An aspartate stood at the edge of an apolar patch on the target, a bacterial DinB family protein, placing a negative charge beside the leucines and alanines of two helices. The starting binder, a 114-residue nanobody, covered this patch and reached a neighbouring loop. All structures and binding outcomes described here were computed, and none was measured.

Target sequence: MTRPAEVWLRGPIDGIHPLLQPAAHAILQVGEDVLPIVSDLTPDLLWARPAGAAAIGFHLLHLPGSLDRLLTYSRGAALTPEQLNELAAERTAHEDRPELSRLLARFATGIAASLDYIRSVSEASLLIPREVGRKRLPSTTLGLIFHAAEHSSRHAGQIVTLNIVVRPD

Starting nanobody: QVQLVESGGGLVQAGGSLRLSCAASGSIKRALKEGWYRQAPGKQRELVAAIIVKKMTVYADSVKGRFTLSRDNAKNTVYLQMNSLKPEDTAVYYCNVLDYGLYWGQGTQVTVSS

A model of the two together, with the target as the first chain:
């Protein structure tokens, strides 16, 4: 059985503007690369820190959290108190050790919500100036959406490698 | 392309049961997430239950122990069995599938009278 083509070779995702398809393809690919390989991790493997690296569990929490926050900035909104609480929870993830089922629910929901939001983005909004974080660093709607996808791909790559490292054999 | 058709909603008295069905047309090969969201008037859409990679089922805290999510692979259908219904469960329920794309059903109304 041949592997399916990577998402970017499967044509457009319905309803998403052509200029946003690269970001949408990358975000969907993150879901496809991560969810199947981590779905049966034990708590010990999920929270292992080989060589002191961040655990798979941290990345599973951080990736969808950062998607949510970056895409919030892309629509010109400030973070809510709940989003700030979730950001704080990422910083203590190695102590709190949320269960895999909760991490996967948030991860899969985060991927789906990101695609749903990107579908709502109009061409007219793509180059609107946006600001990032407390320092109000300059970006655009398009720039933030691209960075959300790029950042997620980097964390997905770390998850894939960590999954190989932590598993026996 | 995948089309999702929800059924099984309706009006029920508190304490009653309903079974929602979501039949998918087309092939679902890599179902990353299959499940149900709900949205009450004036509220945000929230996850009710989902099957992750056909392996792990997750539930919102408010429905744990009362709702059961299952899948019939032969019929390409996801079911939500809703028992011990409360007025707070009143909402439009949406089937959602993340596969090679993101798919939503049109929604089915569930109304729980006291």
């Amino acid at each position: 059985m041949t592997r399916p083509a990577e998402v970017w070779l499967r044509g457009p995702i319905d309803g998403i503007h052509p200029l946003l398809q690269p970001a949408a393809h990358a975000i969907l690919q993150v879901g496809e690369d991560v969810l199947p390989i981590v779905s049966d991790l034990t708590p010990d493997l999920l929270w292992a820190r080989p060589a002191g690296a961040a655990a798979i569990g941290f990345h599973l929490l951080h990736l969808p959290g950062s998607l949510d926050r970056l895409l919030t900035y892309s629509r010109g909104a400030a973070l809510t108190p709940e989003q700030l609480n979730e950001l704080a929870a990422e910083r203590t993830a190695h102590e709190d050790r949320p269960e895999l089922s909760r991490l996967l629910a948030r991860f899969a929901t985060g991927i789906a919500a990101s695609l749903d939001y990107i579908r709502s983005v109009s061409e007219a909004s793509l180059l609107i100036p946006r600001e990032v974080g407390r320092k109000r660093l300059p970006s655009t709607t398009l720039g933030l959406i691209f960075h959300a996808a790029e950042h997620s791909s980097r964390h997905a790559g770390q998850i894939v490698t960590l999954n190989i490292v932590v598993r026996p054999d | 392309q995948v089309q999702l058709v929800e059924s099984g909603g309706g009006l029920v008295q508190a304490g009653g049961s309903l079974r929602l069905s979501c039949a998918a047309s087309g092939s679902i090969k890599r179902a990353l997430k299959e499940g149900w969201y709900r949205q009450a008037p004036g509220k945000q859409r929230e996850l009710v239950a989902a099957i992750i990679v056909k392996k792990m089922t997750v539930y919102a805290d408010s429905v744990k122990g009362r709702f059961t999510l299952s899948r019939d692979n032969a019929k390409n259908t996801v079911y939500l069995q809703m028992n011990s219904l409360k007025p707070e469960d009143t909402a439009v329920y949406y089937c959602n599938v993340l596969d090679y794309g993101l798919y939503w059903g049109q929604g089915t109304q569930v109304t729980v009278s006291s």

Numbering runs sequentially along each chain and follows no antibody scheme. Each variant was built on the working design, the best one up to that point.

L102F, in CDR3, was predicted to leave the nanobody binding far less tightly. Leucine had rested against target A112, L115 and the aspartate, D116. Phenylalanine kept only the first two, and binder W104 lost its hydrogen bond to D116, although binder R45 gained a salt bridge there. The ring may have been too bulky.

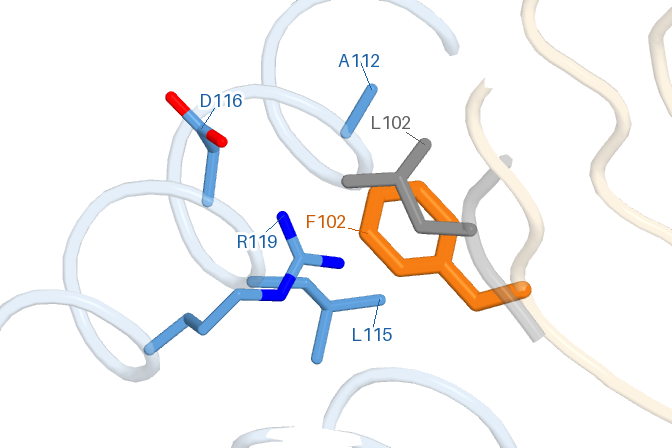
L102F beside target A112, L115, D116 and R119, with the old side chain gray, the new one orange and target residues blue. Here and below, any dashes link polar atoms that lie close in one sampled model; a bond that most other predictions lack is treated as absent in the text.

Set against the starting design, the CDR3 variant D99S showed superior predicted binding and became the working design. Both side chains only grazed target L28 and E32, but the backbone of binder L102 gained a hydrogen bond to target R119. Removing a negative charge near E32 plausibly eased repulsion.

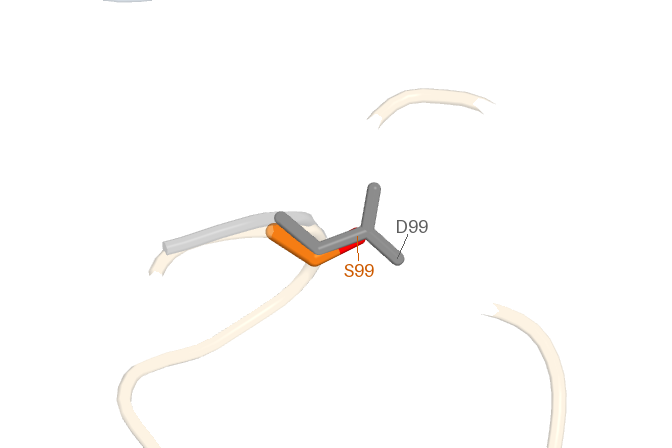
D99S, with no target residue close enough to be drawn.

The modelled complex with the L102M variant was far weaker than that of the working design. Methionine kept the backbone bond to target R119 and the contacts with A112 and D116, but lost L115. A longer, more flexible chain perhaps settled less well on this helix.

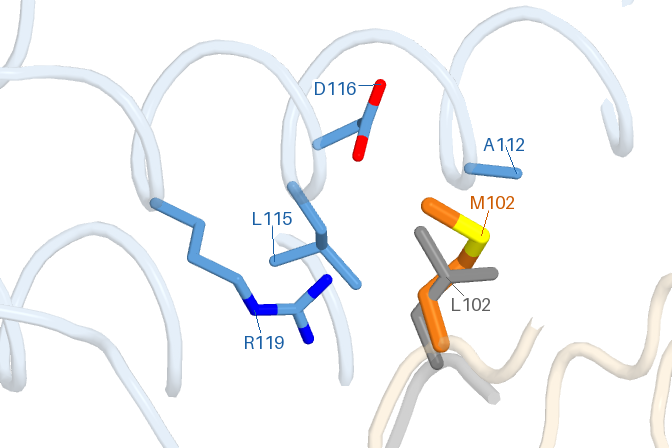
L102M with target A112, L115, D116 and R119.

Together, V53N in CDR2 and L102Y were predicted to loosen binding greatly. Asparagine traded valine's apolar contacts with target L35 and P36 for a hydrogen bond to S39. Tyrosine reached target L28 and bonded to the backbone of A112, but gave up D116 and R119. Either replacement could have caused the decline.

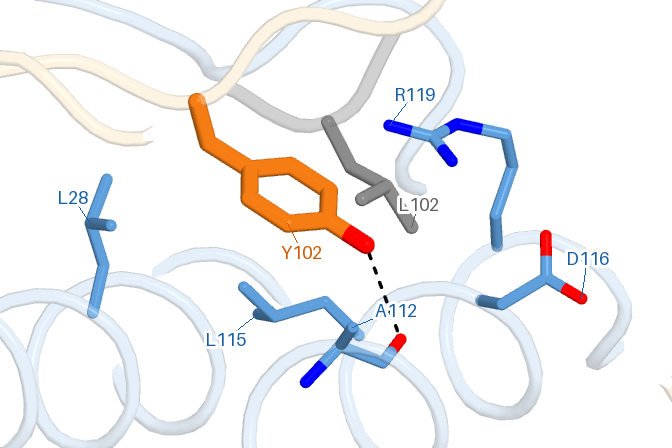
L102Y with target L28, A112, L115, D116 and R119.

Compared with the working design, the CDR3 variant L98F was inferior in computed binding. Leucine had leaned on target I111, and phenylalanine added L28, G31, E32 and L35. Meanwhile binder L32 lost target G31, and binder L102 lost target D116 and R119, suggesting that the ring made room at its neighbours' expense.

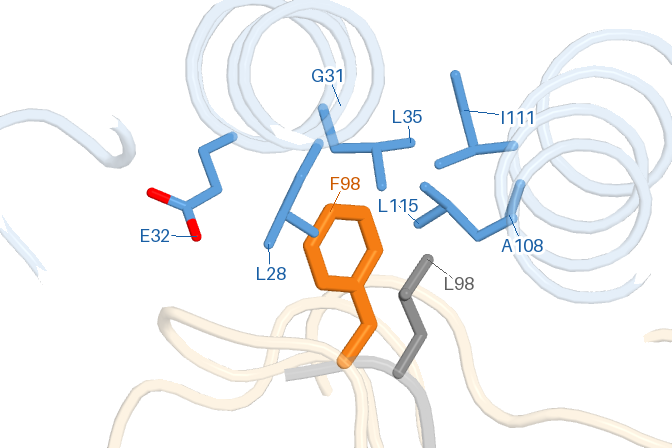
L98F among target L28, G31, E32, L35 and I111.

The L102N variant formed a tighter predicted complex and was carried forward. Asparagine gave up target L115 but hydrogen-bonded to D116, while keeping A112 and the backbone bond to R119. Elsewhere, binder Y37 and Y100 gained hydrogen bonds to target T109 and the V7 backbone, respectively. An amide close to leucine's size apparently suited this boundary between apolar and charged surface.

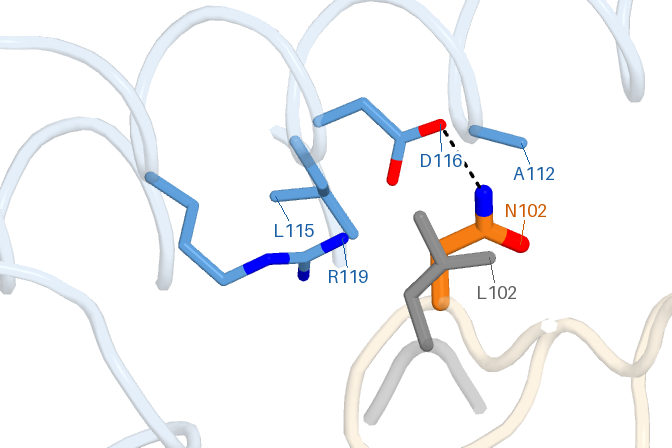
L102N with target A112, L115, D116 and R119.

K55I, in CDR2, was expected to leave binding much weaker. Lysine had only brushed target P36 and S39, and isoleucine brushed S39 alone, so the contacts did not explain the loss. Lysine had formed a salt bridge with target D40 in the starting design, and some longer-range attraction may have persisted until it was replaced.

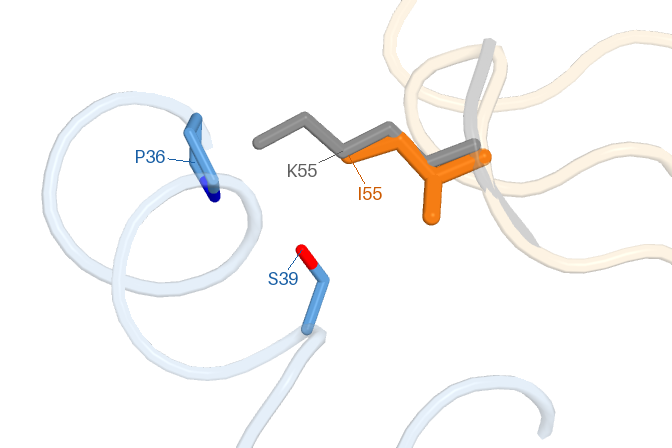
K55I near target P36 and S39.

Against the working design, the CDR2 variant I52N was far inferior in predicted binding. Isoleucine had lain just within reach of target L35, L104 and A108. The variant could not be placed reliably, so its contacts were unknown, but an amide may have been a poor match for such apolar surroundings.

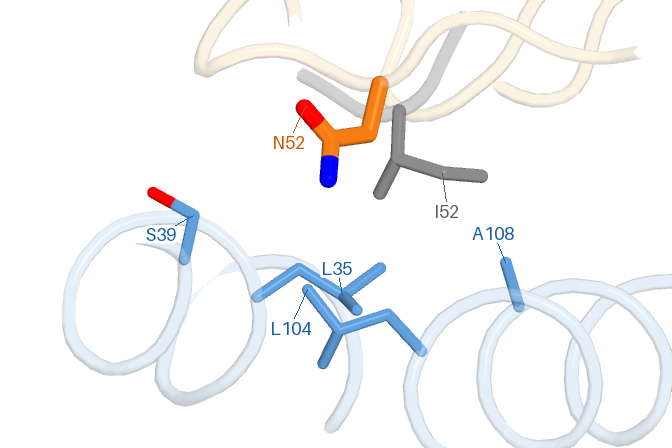
I52N laid onto the earlier design's pose, with target L35, S39, L104 and A108.

The complex with the I52Y variant was computed to hold far less tightly. Tyrosine pressed against target A105 and A108, while binder V58 and K33 lost their respective contacts with those alanines, and binder Y37 lost its bond to target T109. Both results at this position suggested a need for a moderately sized apolar side chain.

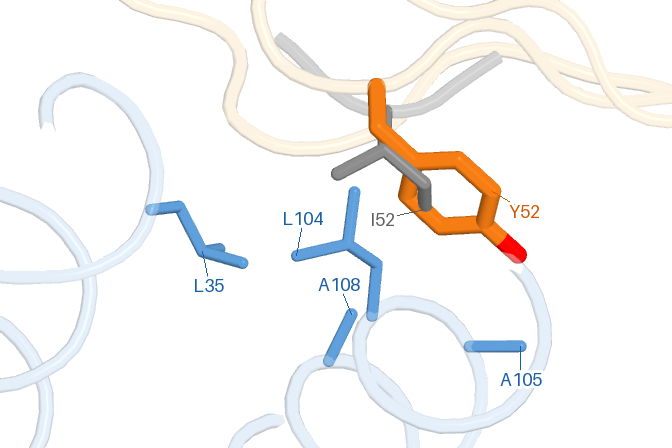
I52Y with target L35, L104, A105 and A108.

Pairing L32V in CDR1 with G101A in CDR3 sharply weakened predicted binding. The shorter valine retained target E32 and L35 but no longer reached G31, where the lack of a side chain leaves room for a partner. Alanine, like the glycine before it, made only glancing contact with target I13 and L28. Hydrogen bonds shifted along CDR3, and the two effects could not be separated.

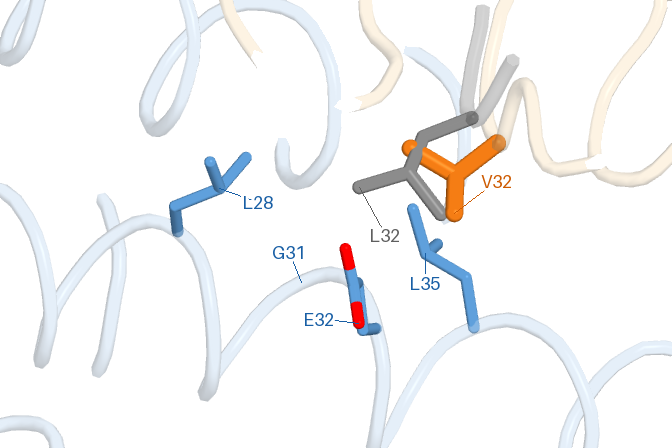
L32V with target L28, G31, E32 and L35.

When the L32R variant was set against the working design, its modelled binding was far inferior. Arginine merely skimmed target G31, E32 and L35, where leucine had been seated, and binder Y100 lost hydrogen bonds to target H25 and the V7 backbone. No salt bridge formed with target E32, so the replacement seemingly sacrificed packing without gaining a charge pair.

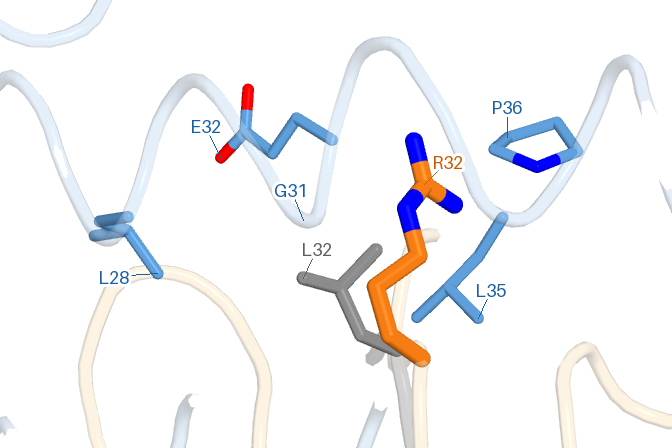
L32R with target L28, G31, E32, L35 and P36.

The predicted complex with the L98I variant was much looser. Leucine had been lodged against target I111 and A112, whereas the variant yielded no dependable pose. Because the two side chains are isomers, shape was the likely issue, with isoleucine branching closer to the backbone.

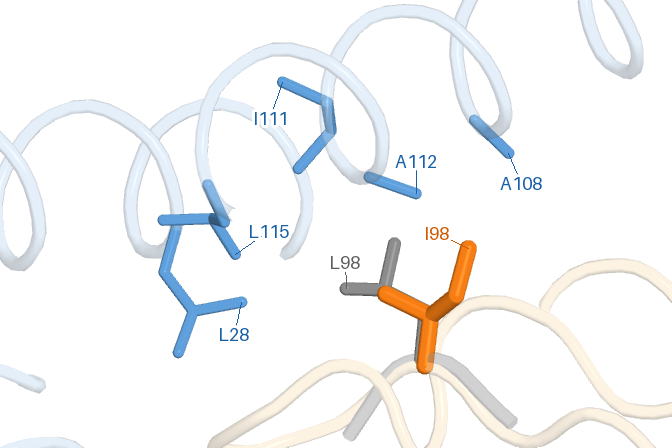
L98I with target L28, A108, I111, A112 and L115.

S99R with N102Q was predicted to leave the nanobody binding far less tightly. Arginine, like serine, scarcely met target L28. Glutamine still hydrogen-bonded to target D116, but the close packing there and the backbone bond to R119 disappeared. Its extra methylene may have displaced CDR3, though the arginine could also have been responsible.

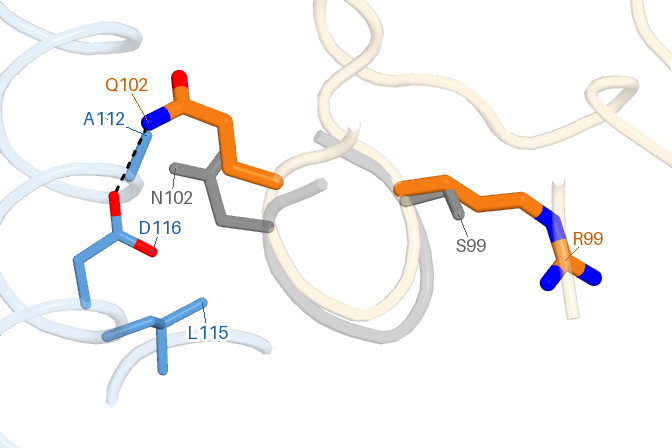
N102Q and S99R, with target A112, L115 and D116.

The variant combining V58D in CDR2 with Y100H in CDR3 was superior in computed binding and became the working design. Aspartate preserved valine's contacts with target S101 and A105 and added a salt bridge to target R102. Histidine bonded to the backbone of target R10 and G11 and stayed against I13, giving up tyrosine's contacts with V7, H25 and L28. The charge pair and the smaller ring's fit to the loop were both plausible contributors, but neither was tested alone.

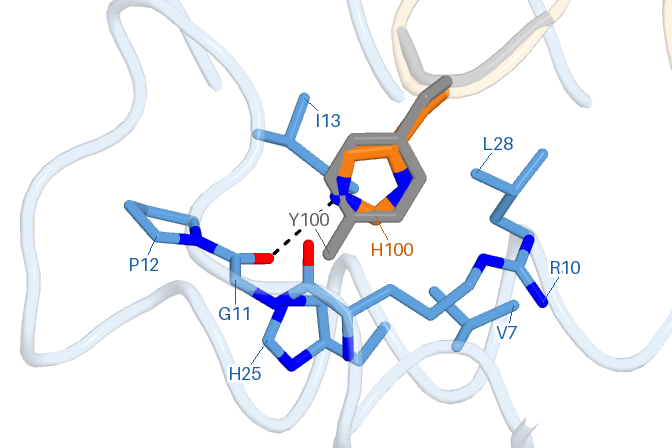
Y100H with target V7, R10, G11, I13, H25 and L28.

The complex with the V53I variant was predicted to hold about as tightly as that of the working design, and valine was retained. Both side chains lay against target L35 and P36. The added carbon, and a new contact between binder K55 and target S39, brought no evident benefit.

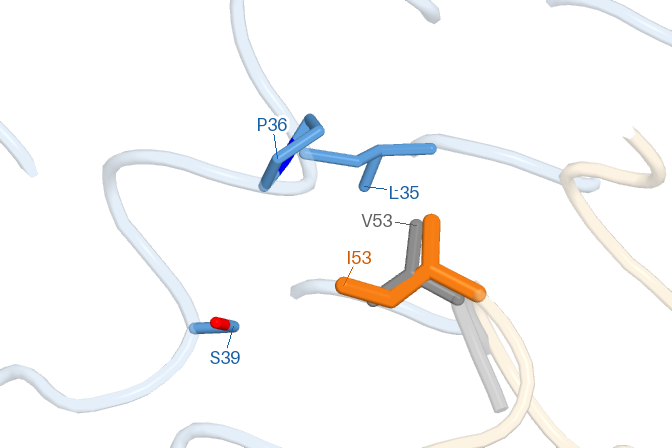
V53I with target L35, P36 and S39.

The best design overall carried V58D, D99S, Y100H and L102N. Its predicted binding was far better than that of the starting nanobody, and its interface was modelled with confidence.

Final nanobody: QVQLVESGGGLVQAGGSLRLSCAASGSIKRALKEGWYRQAPGKQRELVAAIIVKKMTDYADSVKGRFTLSRDNAKNTVYLQMNSLKPEDTAVYYCNVLSHGNYWGQGTQVTVSS

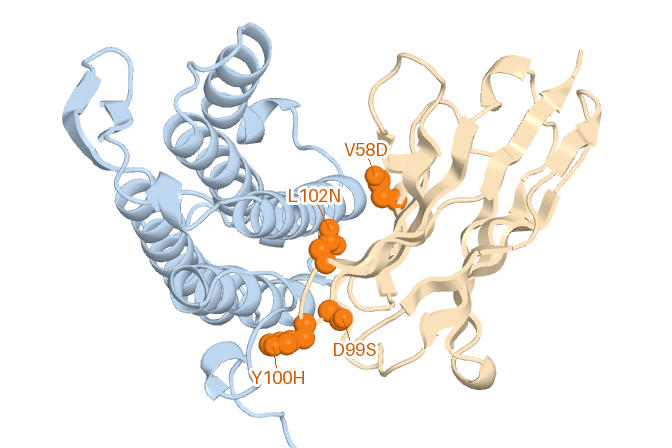
The whole final complex, with the target pale blue, the binder pale orange and side chains that differ from the start as orange spheres.

The predictions favored an aliphatic centre with polar partners around it. Binder L32 covered target G31, E32 and L35, binder L98 met target L28, I111 and A112, and binder I52 lay against target L35, L104 and A105. Binder position 53 accepted valine or isoleucine. At the rim, the preferred binder residues were a compact hydrogen-bonding asparagine at 102 facing target D116, a small neutral serine at 99 and the original lysine at 55. Aspartate at 58, opposite target R102, and histidine at 100, along the target loop, were favored as a pair. The predictions argued against aromatic rings at binder positions 52, 98 and 102, longer chains at 102, a polar or charged residue at 52 or 32, and altered branching at 98. Extra contacts at one position were a poor guide when neighbouring residues lost theirs.